# Reading a nanobody interface, substitution by substitution

The binder covers a stretch of β-sheet and neighbouring loops on a Hemophilus-specific protein from Pasteurellaceae, where aromatic and aliphatic side chains lie among many acidic ones. The binder is a 122-residue nanobody, numbered sequentially along its chain, with binding loops CDR1, CDR2 and CDR3. Every structure and binding verdict here comes from computation, not experiment.

Target sequence: MSNYVKTELSEQFRIVAVEFDLEDNRIFELGERINAEYEVAYMNGYNWAAFLRAYLSIYRPSLLELLEEDPEAECYYVTYPLSEKSKEKARELKNIIVYLVENEDEILNFIGEHIDNIEWD

Starting nanobody: QVQLQESGGGLVQPGGSLRLSCAASGFTSSERVWSWVRQAPGEGREWVSDILTIGDRTYYADSVKGRFTIARDNVKNTLYLLMDSLKSDDTAVYYCARSSSLNPELGSPDYWGQGTQVTVSS

Backbone model:
């Protein structure tokens, strides 16, 4: 059901990745509704990264530690160095993304409160 | 879409060196893993080396560790395989490949080049 976000573990690269697929119809339409409210928020992968960085910095700052971002226009993509702790961080980040997608008003309220503090690309 | 073209193969003596190149065009950033894969006559494919586009993360098959180096040039959009201390067992067609999965050996790469022949023979 929440197949728009997934984790992938790589033993050979020693990372765990979180990928948020912005081309899923549900996510694309969510992005259009956010953009209708906030013109700066195109909600491509760069905007989702900017939003999530700000959101996590306030509510779960530990999830930003050792996080490496490589977003694209169509995808939010991040990695942690592989460890038992980072597997849990990746699961938690995935769950937060699912929560936000399912609670759109929290996204809109956060952006409205923090629009000048979000470093939109 | 993505096109991959290998070059730089040839005939070398044991102990020699070669540099293979793979020029890429039309790719998207979703294919985050570049690979060199080789196939000797009558044998299956062997994954030789992988490089992840995020960070300086590389992987080498045990058979080539210490002898081969994978590298890429972002400006030229080109992947390299620097092969030193070549042995007869390295004789194969070498393919460049791109994958969206971090575990390319577990799935088929999204794109393949046409291959370049390396022959190590006295």
């Amino acid at each position: 059901m929440s197949n728009y976000v997934k984790t992938e573990l790589s033993e050979q690269f020693r990372i765990v990745a979180v990928e948020f697929d912005l081309e899923d119809n549900r996510i694309f339409e969510l992005g259009e509704r956010i953009n209708a409210e906030y013109e700066v928020a195109y909600m491509n992968g760069y905007n989702w990264a900017a939003f999530l960085r700000a959101y996590l910095s306030i509510y779960r700052p530990s999830l930003l530690e050792l996080l490496e971002e490589d977003p694209e226009a169509e995808c939010y993509y991040v990695t942690y160095p592989l460890s038992e702790k980072s597997k849990e961080k990746a699961r938690e980040l995935k769950n937060i993304i699912v929560y936000l997608v399912e609670n759109e008003d929290e996204i809109l309220n956060f952006i409205g409160e923090h629009i000048d503090n979000i470093e939109w690309d | 879409q993505v096109q991959l073209q290998e070059s730089g193969g040839g005939l070398v003596q044991p102990g020699g060196s070669l540099r293979l190149s793979c020029a890429a065009s039309g790719f998207t950033s979703s294919e985050r893993v570049w690979s060199w894969v080789r196939q000797a006559p009558g044998e299956g494919r062997e994954w030789v080396s992988d490089i992840l586009t995020i960070g300086d993360r590389t992987y080498y098959a045990d058979s080539v560790k210490g002898r081969f180096t994978i590298a890429r040039d972002n400006v030229k959009n080109t992947l390299y395989l620097l092969m030193d201390s070549l042995k007869s067992d390295d004789t194969a067609v070498y393919y460049c490949a791109r994958s969206s999965s971090l575990n390319p050996e577990l799935g088929s790469p999204d794109y393949w080049g046409q291959g370049t022949q390396v022959t190590v023979s006295s």

At the start, CDR1 meets target F13, E72 and Y77. CDR2 gathers around target F13 and reaches Q12, I15, E68 and D70, while CDR3 lies along the target strand from E8 to S10. All substitutions are in the binder. Each trial is made on, and compared with, the working design, meaning the best so far.

## Trial 1: R32Y/L52Y

R32 in CDR1 rests on target Y77, and L52 in CDR2 on target F13. Is R32Y/L52Y expected to keep, gain or lose binding?

Result: Likely to lose a great deal. No reliable bound arrangement emerges. The rigid tyrosine rings may crowd the target's aromatics, though either substitution could be responsible.

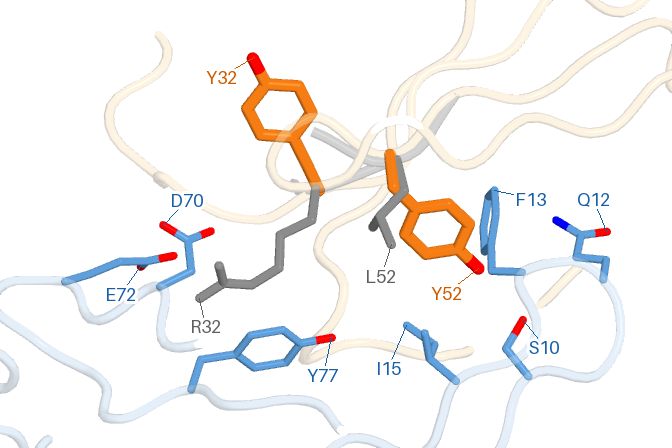
R32Y/L52Y overlaid on the earlier pose near target F13 and Y77, with old side chains gray, new ones orange and target residues blue. In every panel, a dashed line is a polar contact in that particular model; a bond that most other predictions lack is treated as absent in the text.

## Trial 2: V33L/R57L

V33 in CDR1 touches target F13. R57 in CDR2 lies against target F13 and I15 and forms a salt bridge with E68. What is V33L/R57L likely to do to binding?

Result: Diminish it, by prediction. Both leucines touch target F13, but position 57 gives up I15 and E68, and binder D50 slips off F13. Leucine can mimic arginine's hydrocarbon stem but not its charge, which may account for part of the loss.

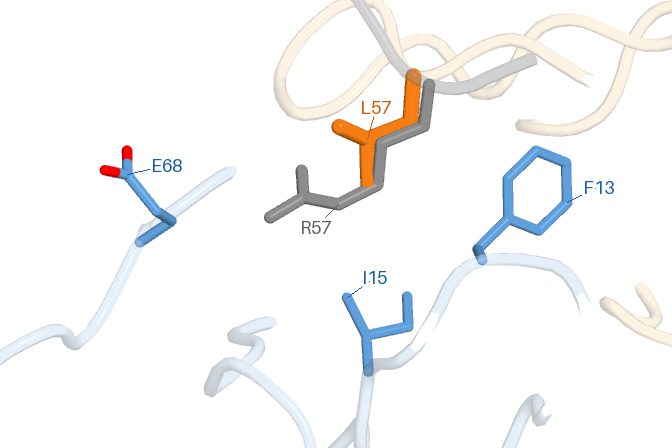
R57L beside target F13, I15 and E68.

## Trial 3: E105R/P109A

Neither E105 nor P109, both in CDR3, is in steady contact with the target. Plainly, does E105R/P109A help or harm binding?

Result: Neither, really, in the prediction, so the working design stays. R105 only grazes target Q12 and A109 makes no lasting contact, probably too little to matter.

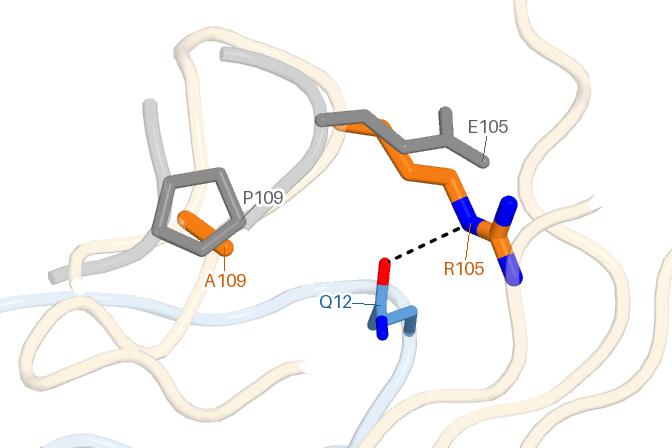
E105R/P109A with target Q12.

## Trial 4: T58E/L102H

T58 in CDR2 brushes target Q12 and F13. L102 in CDR3 nestles against target E8, S10 and I15, with a backbone hydrogen bond to E8. Is T58E/L102H an upgrade?

Result: No, it is a large predicted downgrade, with no trustworthy placement of the binder. Polar histidine may suit leucine's niche poorly, and glutamate adds negative charge near an acidic surface.

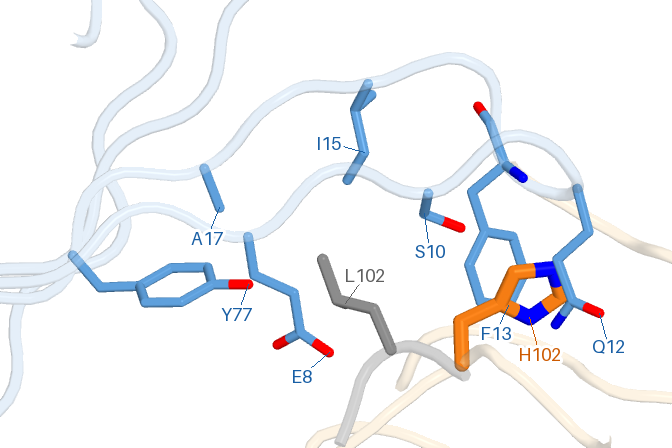
L102H overlaid on the earlier pose among target E8, S10 and I15.

## Trial 5: D50Q/S101N

D50 in CDR2 hydrogen-bonds to target Q12 and touches F13, while S101 in CDR3 hydrogen-bonds to target E8. Does D50Q/S101N favour or disfavour complex formation?

Result: Strongly disfavoured in the model, which finds no dependable complex. Both replacements are polar but longer, so they may overshoot the geometry those hydrogen bonds need.

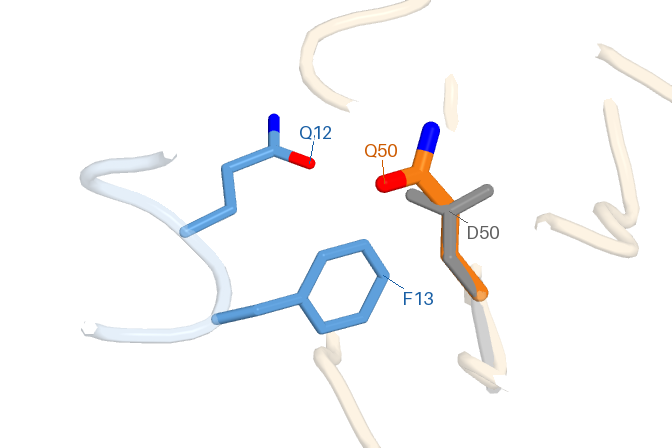
D50Q beside target Q12 and F13.

## Trial 6: S29F/Y59H

S29 in CDR1 sits against target E72, and Y59 in CDR2 against target Q12. Should we expect S29F/Y59H to keep, gain or lose binding?

Result: A heavy loss is expected, and the binder's position becomes uncertain. Phenylalanine may be too bulky and nonpolar for the acidic loop, while histidine offers target Q12 a smaller, more polar ring.

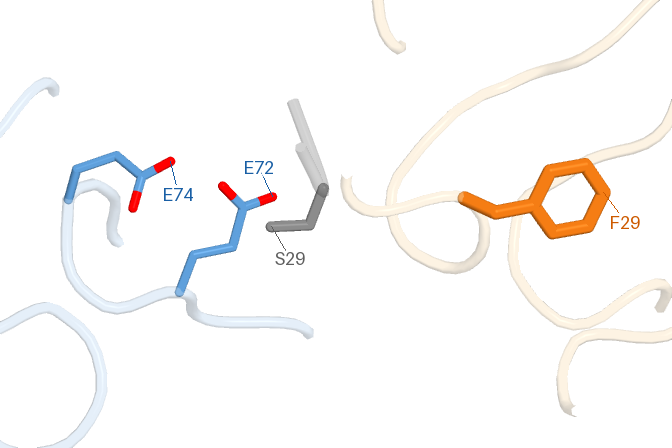
S29F overlaid on the earlier pose near target E72 and E74.

## Trial 7: S29G/L102H

Binder S29 touches target E72, and binder L102 lies against target E8, S10 and I15. What is S29G/L102H likely to do to binding?

Result: Sharply diminish it, according to the model, which yields no settled pose. L102H recurs from trial 4 and is a suspect, but glycine could also loosen CDR1.

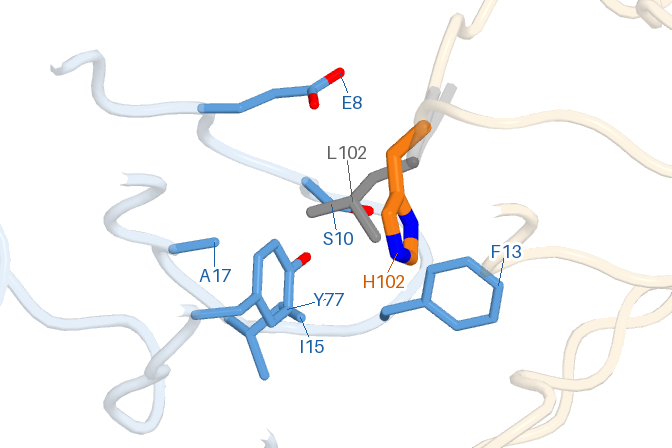
L102H overlaid on the earlier pose near target S10, I15 and Y77.

## Trial 8: R32I/I51V

Binder R32 leans on target Y77, whereas I51 in CDR2 scarcely reaches target F13. Does R32I/I51V help or harm?

Result: It harms predicted binding greatly, leaving no credible pose. I51V is chemically the milder change, so losing arginine's reach and charge seems the likelier cause, although the pair cannot separate them.

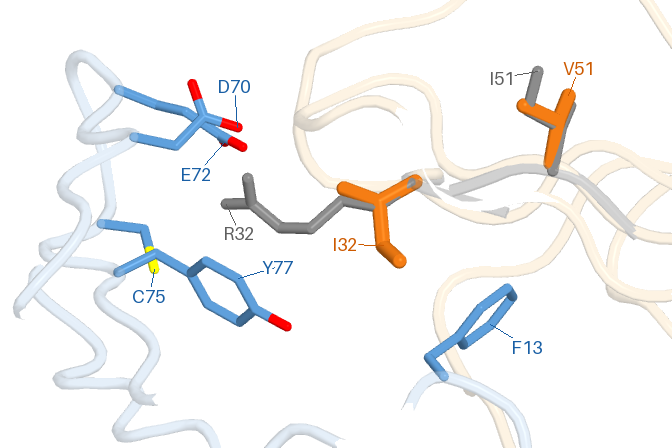
R32I/I51V overlaid on the earlier pose near target F13, E72 and Y77.

## Trial 9: R57A/Y59Q

Binder R57 spans target F13, I15 and E68, and binder Y59 covers target Q12. Is R57A/Y59Q an upgrade over the working design?

Result: No, it is a steep computed downgrade, and the complex cannot be modelled with confidence. Removing both a charged arm and an aromatic ring probably strips CDR2 of useful contact surface.

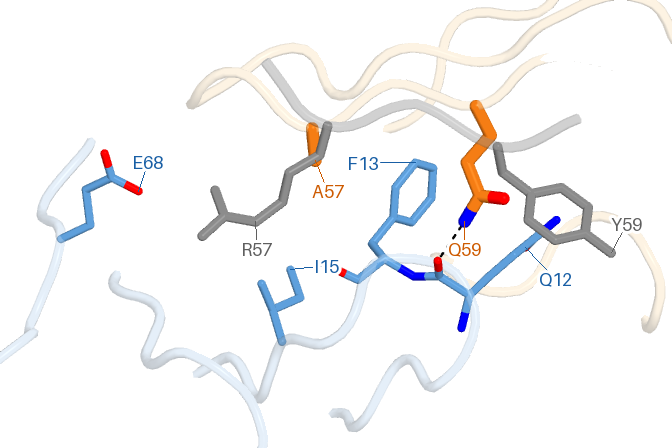
R57A/Y59Q with target Q12, F13, I15 and E68.

## Trial 10: S30K/R32W

In CDR1, S30 has no regular partner, while R32 meets target Y77. Is complex formation favoured or disfavoured by S30K/R32W?

Result: Heavily disfavoured, by prediction, with no clear docking position. Tyrosine, isoleucine and tryptophan at position 32 all accompany large losses, suggesting that hydrophobic bulk cannot replace arginine.

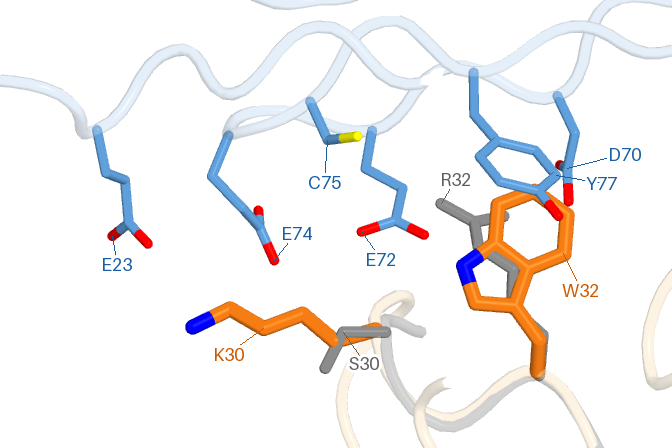
S30K/R32W overlaid on the earlier pose near target E23, E72 and Y77.

## Trial 11: L52A/E105R

Binder L52 presses on target F13, and binder E105 has no stable contact. Is L52A/E105R expected to keep, gain or lose binding?

Result: Expected to gain, and both substitutions enter the working design. A52 still touches target F13, and R105 hydrogen-bonds to target Q12. E105R accompanies little change in trial 3, hinting that alanine gives F13 welcome room, but the new hydrogen bond may contribute too.

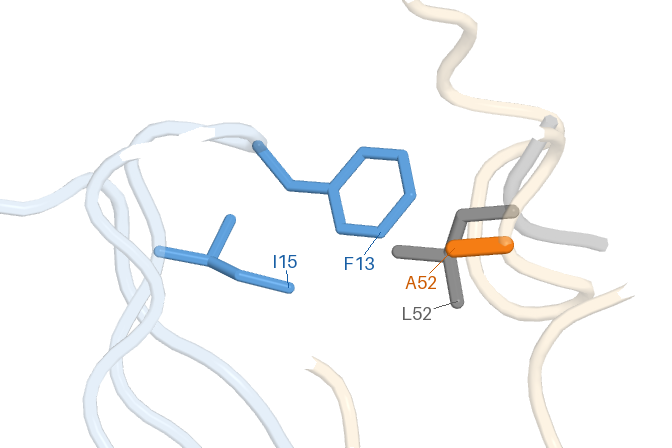
L52A beside target F13 and I15.

## Trial 12: S30K/S100R

S30 in CDR1 and S100 in CDR3 both lack a lasting target contact. What is S30K/S100R likely to do to binding?

Result: Enhance it, by prediction, and both are carried forward. K30 forms salt bridges with target D21 and E23. R100 finds no steady partner, and binder R105 loses its hydrogen bond to target Q12. The salt bridges are the likeliest explanation, though R100's charge may also suit this acidic target.

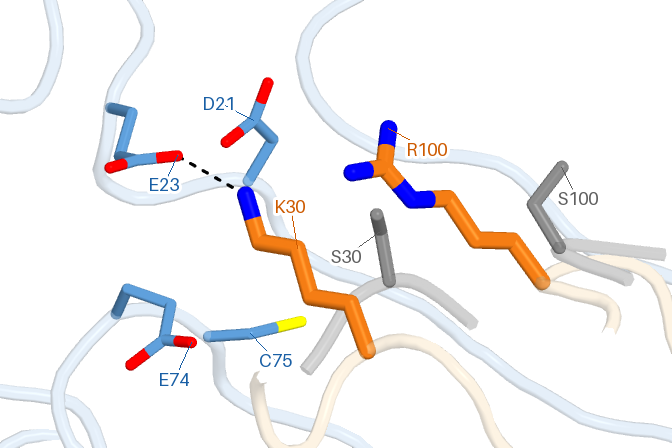
S30K/S100R with target D21, E23 and E74.

## Trial 13: E31L/Y59F

E31 in CDR1 makes no consistent contact, and binder Y59 rests on target Q12. Put simply, does E31L/Y59F help or harm?

Result: It helps predicted binding, and both join the working design. F59 stays on target Q12, while L31 remains without a partner. Target E72 gains a backbone hydrogen bond from binder K30 and a salt bridge with binder R32, but loses its packing against binder S29. Binder R105 regains its bond to target Q12. Removing a negative charge may let CDR1 settle against the acidic loop, though neither substitution is tested alone.

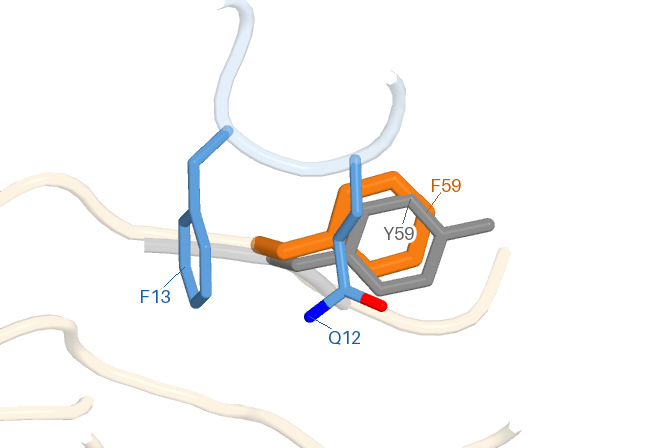
Y59F beside target Q12 and F13.

## Trial 14: I51R/F59P

In CDR2, I51 skims target F13 and F59 lies on target Q12. Is I51R/F59P an upgrade?

Result: No, it is a predicted downgrade. R51 hardly reaches target F13, P59 touches target Q12 and F13, and binder R57 picks up target R14. However, binder I54 leaves target D70 and Y77, and binder G55 loses its backbone hydrogen bond to target E68. Either substitution may be distorting CDR2.

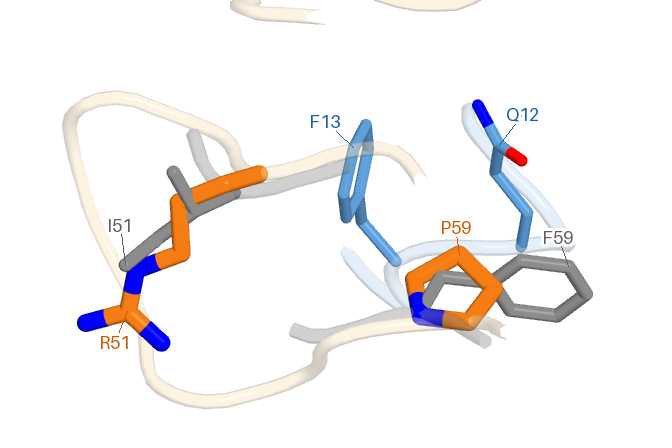
I51R/F59P near target Q12 and F13.

## Trial 15: K30Y/L102H

Binder K30 pairs with target D21 and E23, and its backbone bonds to E72. Binder L102 fits against target E8, S10 and I15, with backbone bonds to E8 and S10. Does K30Y/L102H favour or disfavour the complex?

Result: Strongly disfavoured in the model. Y30 merely brushes target E72. H102 keeps the backbone bonds, but now packs against target F13, I15 and Y77 and hydrogen-bonds to Y77. Binder G55 and R105 lose their bonds to target E68 and Q12, respectively. The missing salt bridges and the shifted side chain at 102 may both cost binding.

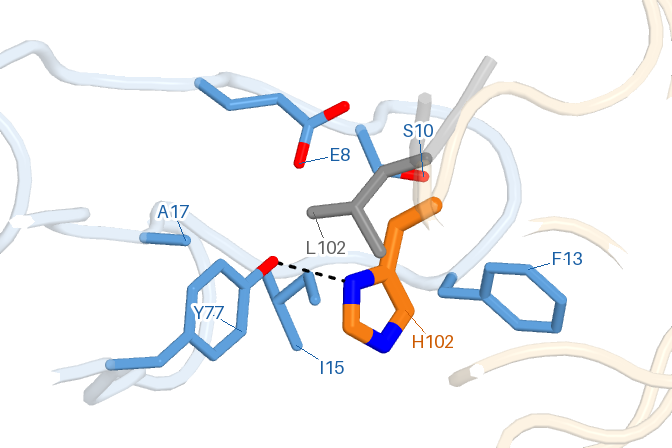
L102H among target E8, S10, F13, I15 and Y77.

## Trial 16: S29K/R57W

Binder S29 now hydrogen-bonds to target E72 and E74. Binder R57 lies on target F13 and I15 and pairs with E68. Would S29K/R57W keep, gain or lose binding?

Result: A large loss is predicted. W57 retains the packing without the salt bridge. K29 takes target E23, while binder K30 abandons D21 and E23 for target D70 and the backbone of P71. Binder R32 also loses a salt bridge with target E19. The added lysine appears to disrupt existing charge pairs, perhaps compounding the loss at position 57.

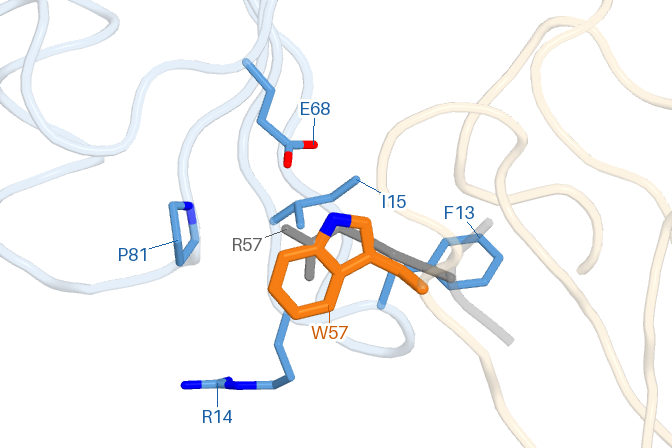
R57W beside target F13, I15 and E68.

## Trial 17: F27M/A52R

F27 in CDR1 only just reaches target E74, and binder A52 sits against target F13. What is F27M/A52R likely to do to binding?

Result: Greatly diminish it, by prediction, with no convincing pose. Arginine, like tyrosine earlier, may be too large for position 52, although M27 could also alter the shape of CDR1.

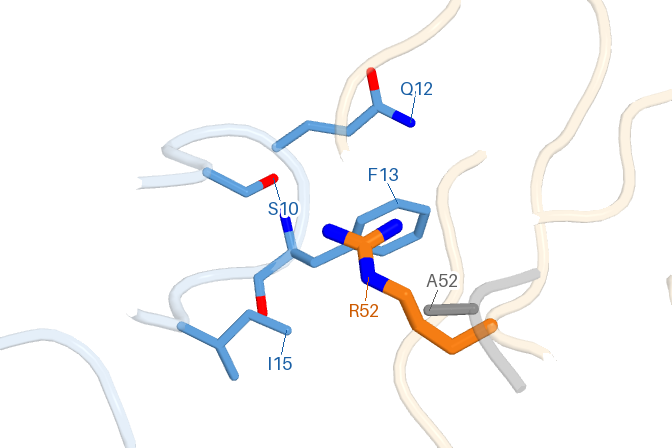
A52R overlaid on the earlier pose near target Q12, F13 and I15.

## Trial 18: K30G/R105P

Binder K30 engages target D21, E23 and E72, and binder R105 hydrogen-bonds to target Q12. Does K30G/R105P help or harm?

Result: It harms predicted binding. G30 keeps the backbone bond to target E72 but cannot form salt bridges, and P105 only grazes target Q12. Binder L102 gains contact with target F13, apparently too little to compensate.

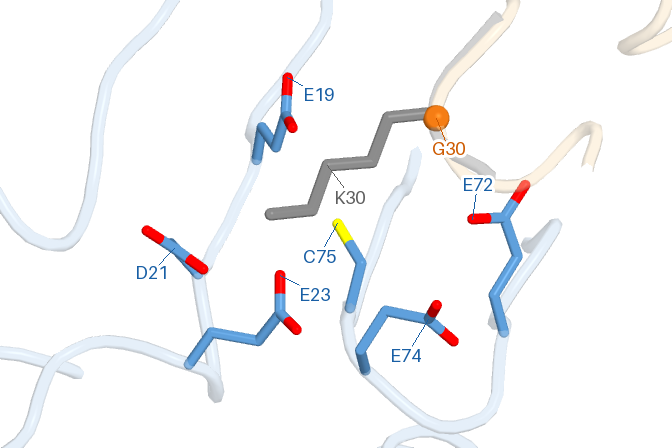
K30G near target D21, E23 and E72.

## The best design and what the target wants

The best design carries S30K/E31L/L52A/Y59F/S100R/E105R, from trials 11, 12 and 13. It is predicted to bind far better than the start, with a confidently modelled interface.

Final nanobody: QVQLQESGGGLVQPGGSLRLSCAASGFTSKLRVWSWVRQAPGEGREWVSDIATIGDRTFYADSVKGRFTIARDNVKNTLYLLMDSLKSDDTAVYYCARSRSLNPRLGSPDYWGQGTQVTVSS

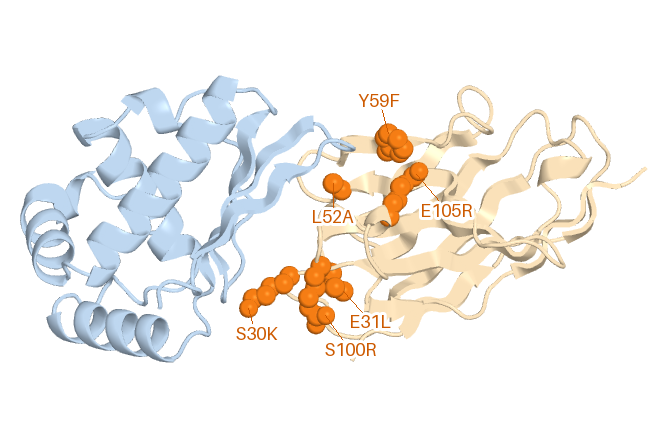
The final complex, with the target pale blue, the binder pale orange and side chains that differ from the start as orange spheres.

Because the substitutions come in pairs, preferences at single positions are inferences. In CDR1, the predictions favour well-placed positive charge: K30 for target D21 and E23, and R32 for target E19, E72 and Y77. Small, polar S29 serves target E72 and E74.

Around target F13, they favour compact packing from binder V33 and A52, with R57 supplying both a hydrocarbon stem and a charge for target E68. Binder D50 and a six-membered aromatic ring at 59 suit target Q12, while binder I54 and G55 hold the region around target E68. In CDR3, they favour aliphatic L102 between hydrogen-bonding S101 and N103 along the target strand, with R105 reaching target Q12.

The predictions argue against bulk at 52, histidine at 102, proline or a smaller polar residue at 59, and replacing S29, K30, R32 or R57. They favour adding positive charge where it leaves the existing salt bridges intact.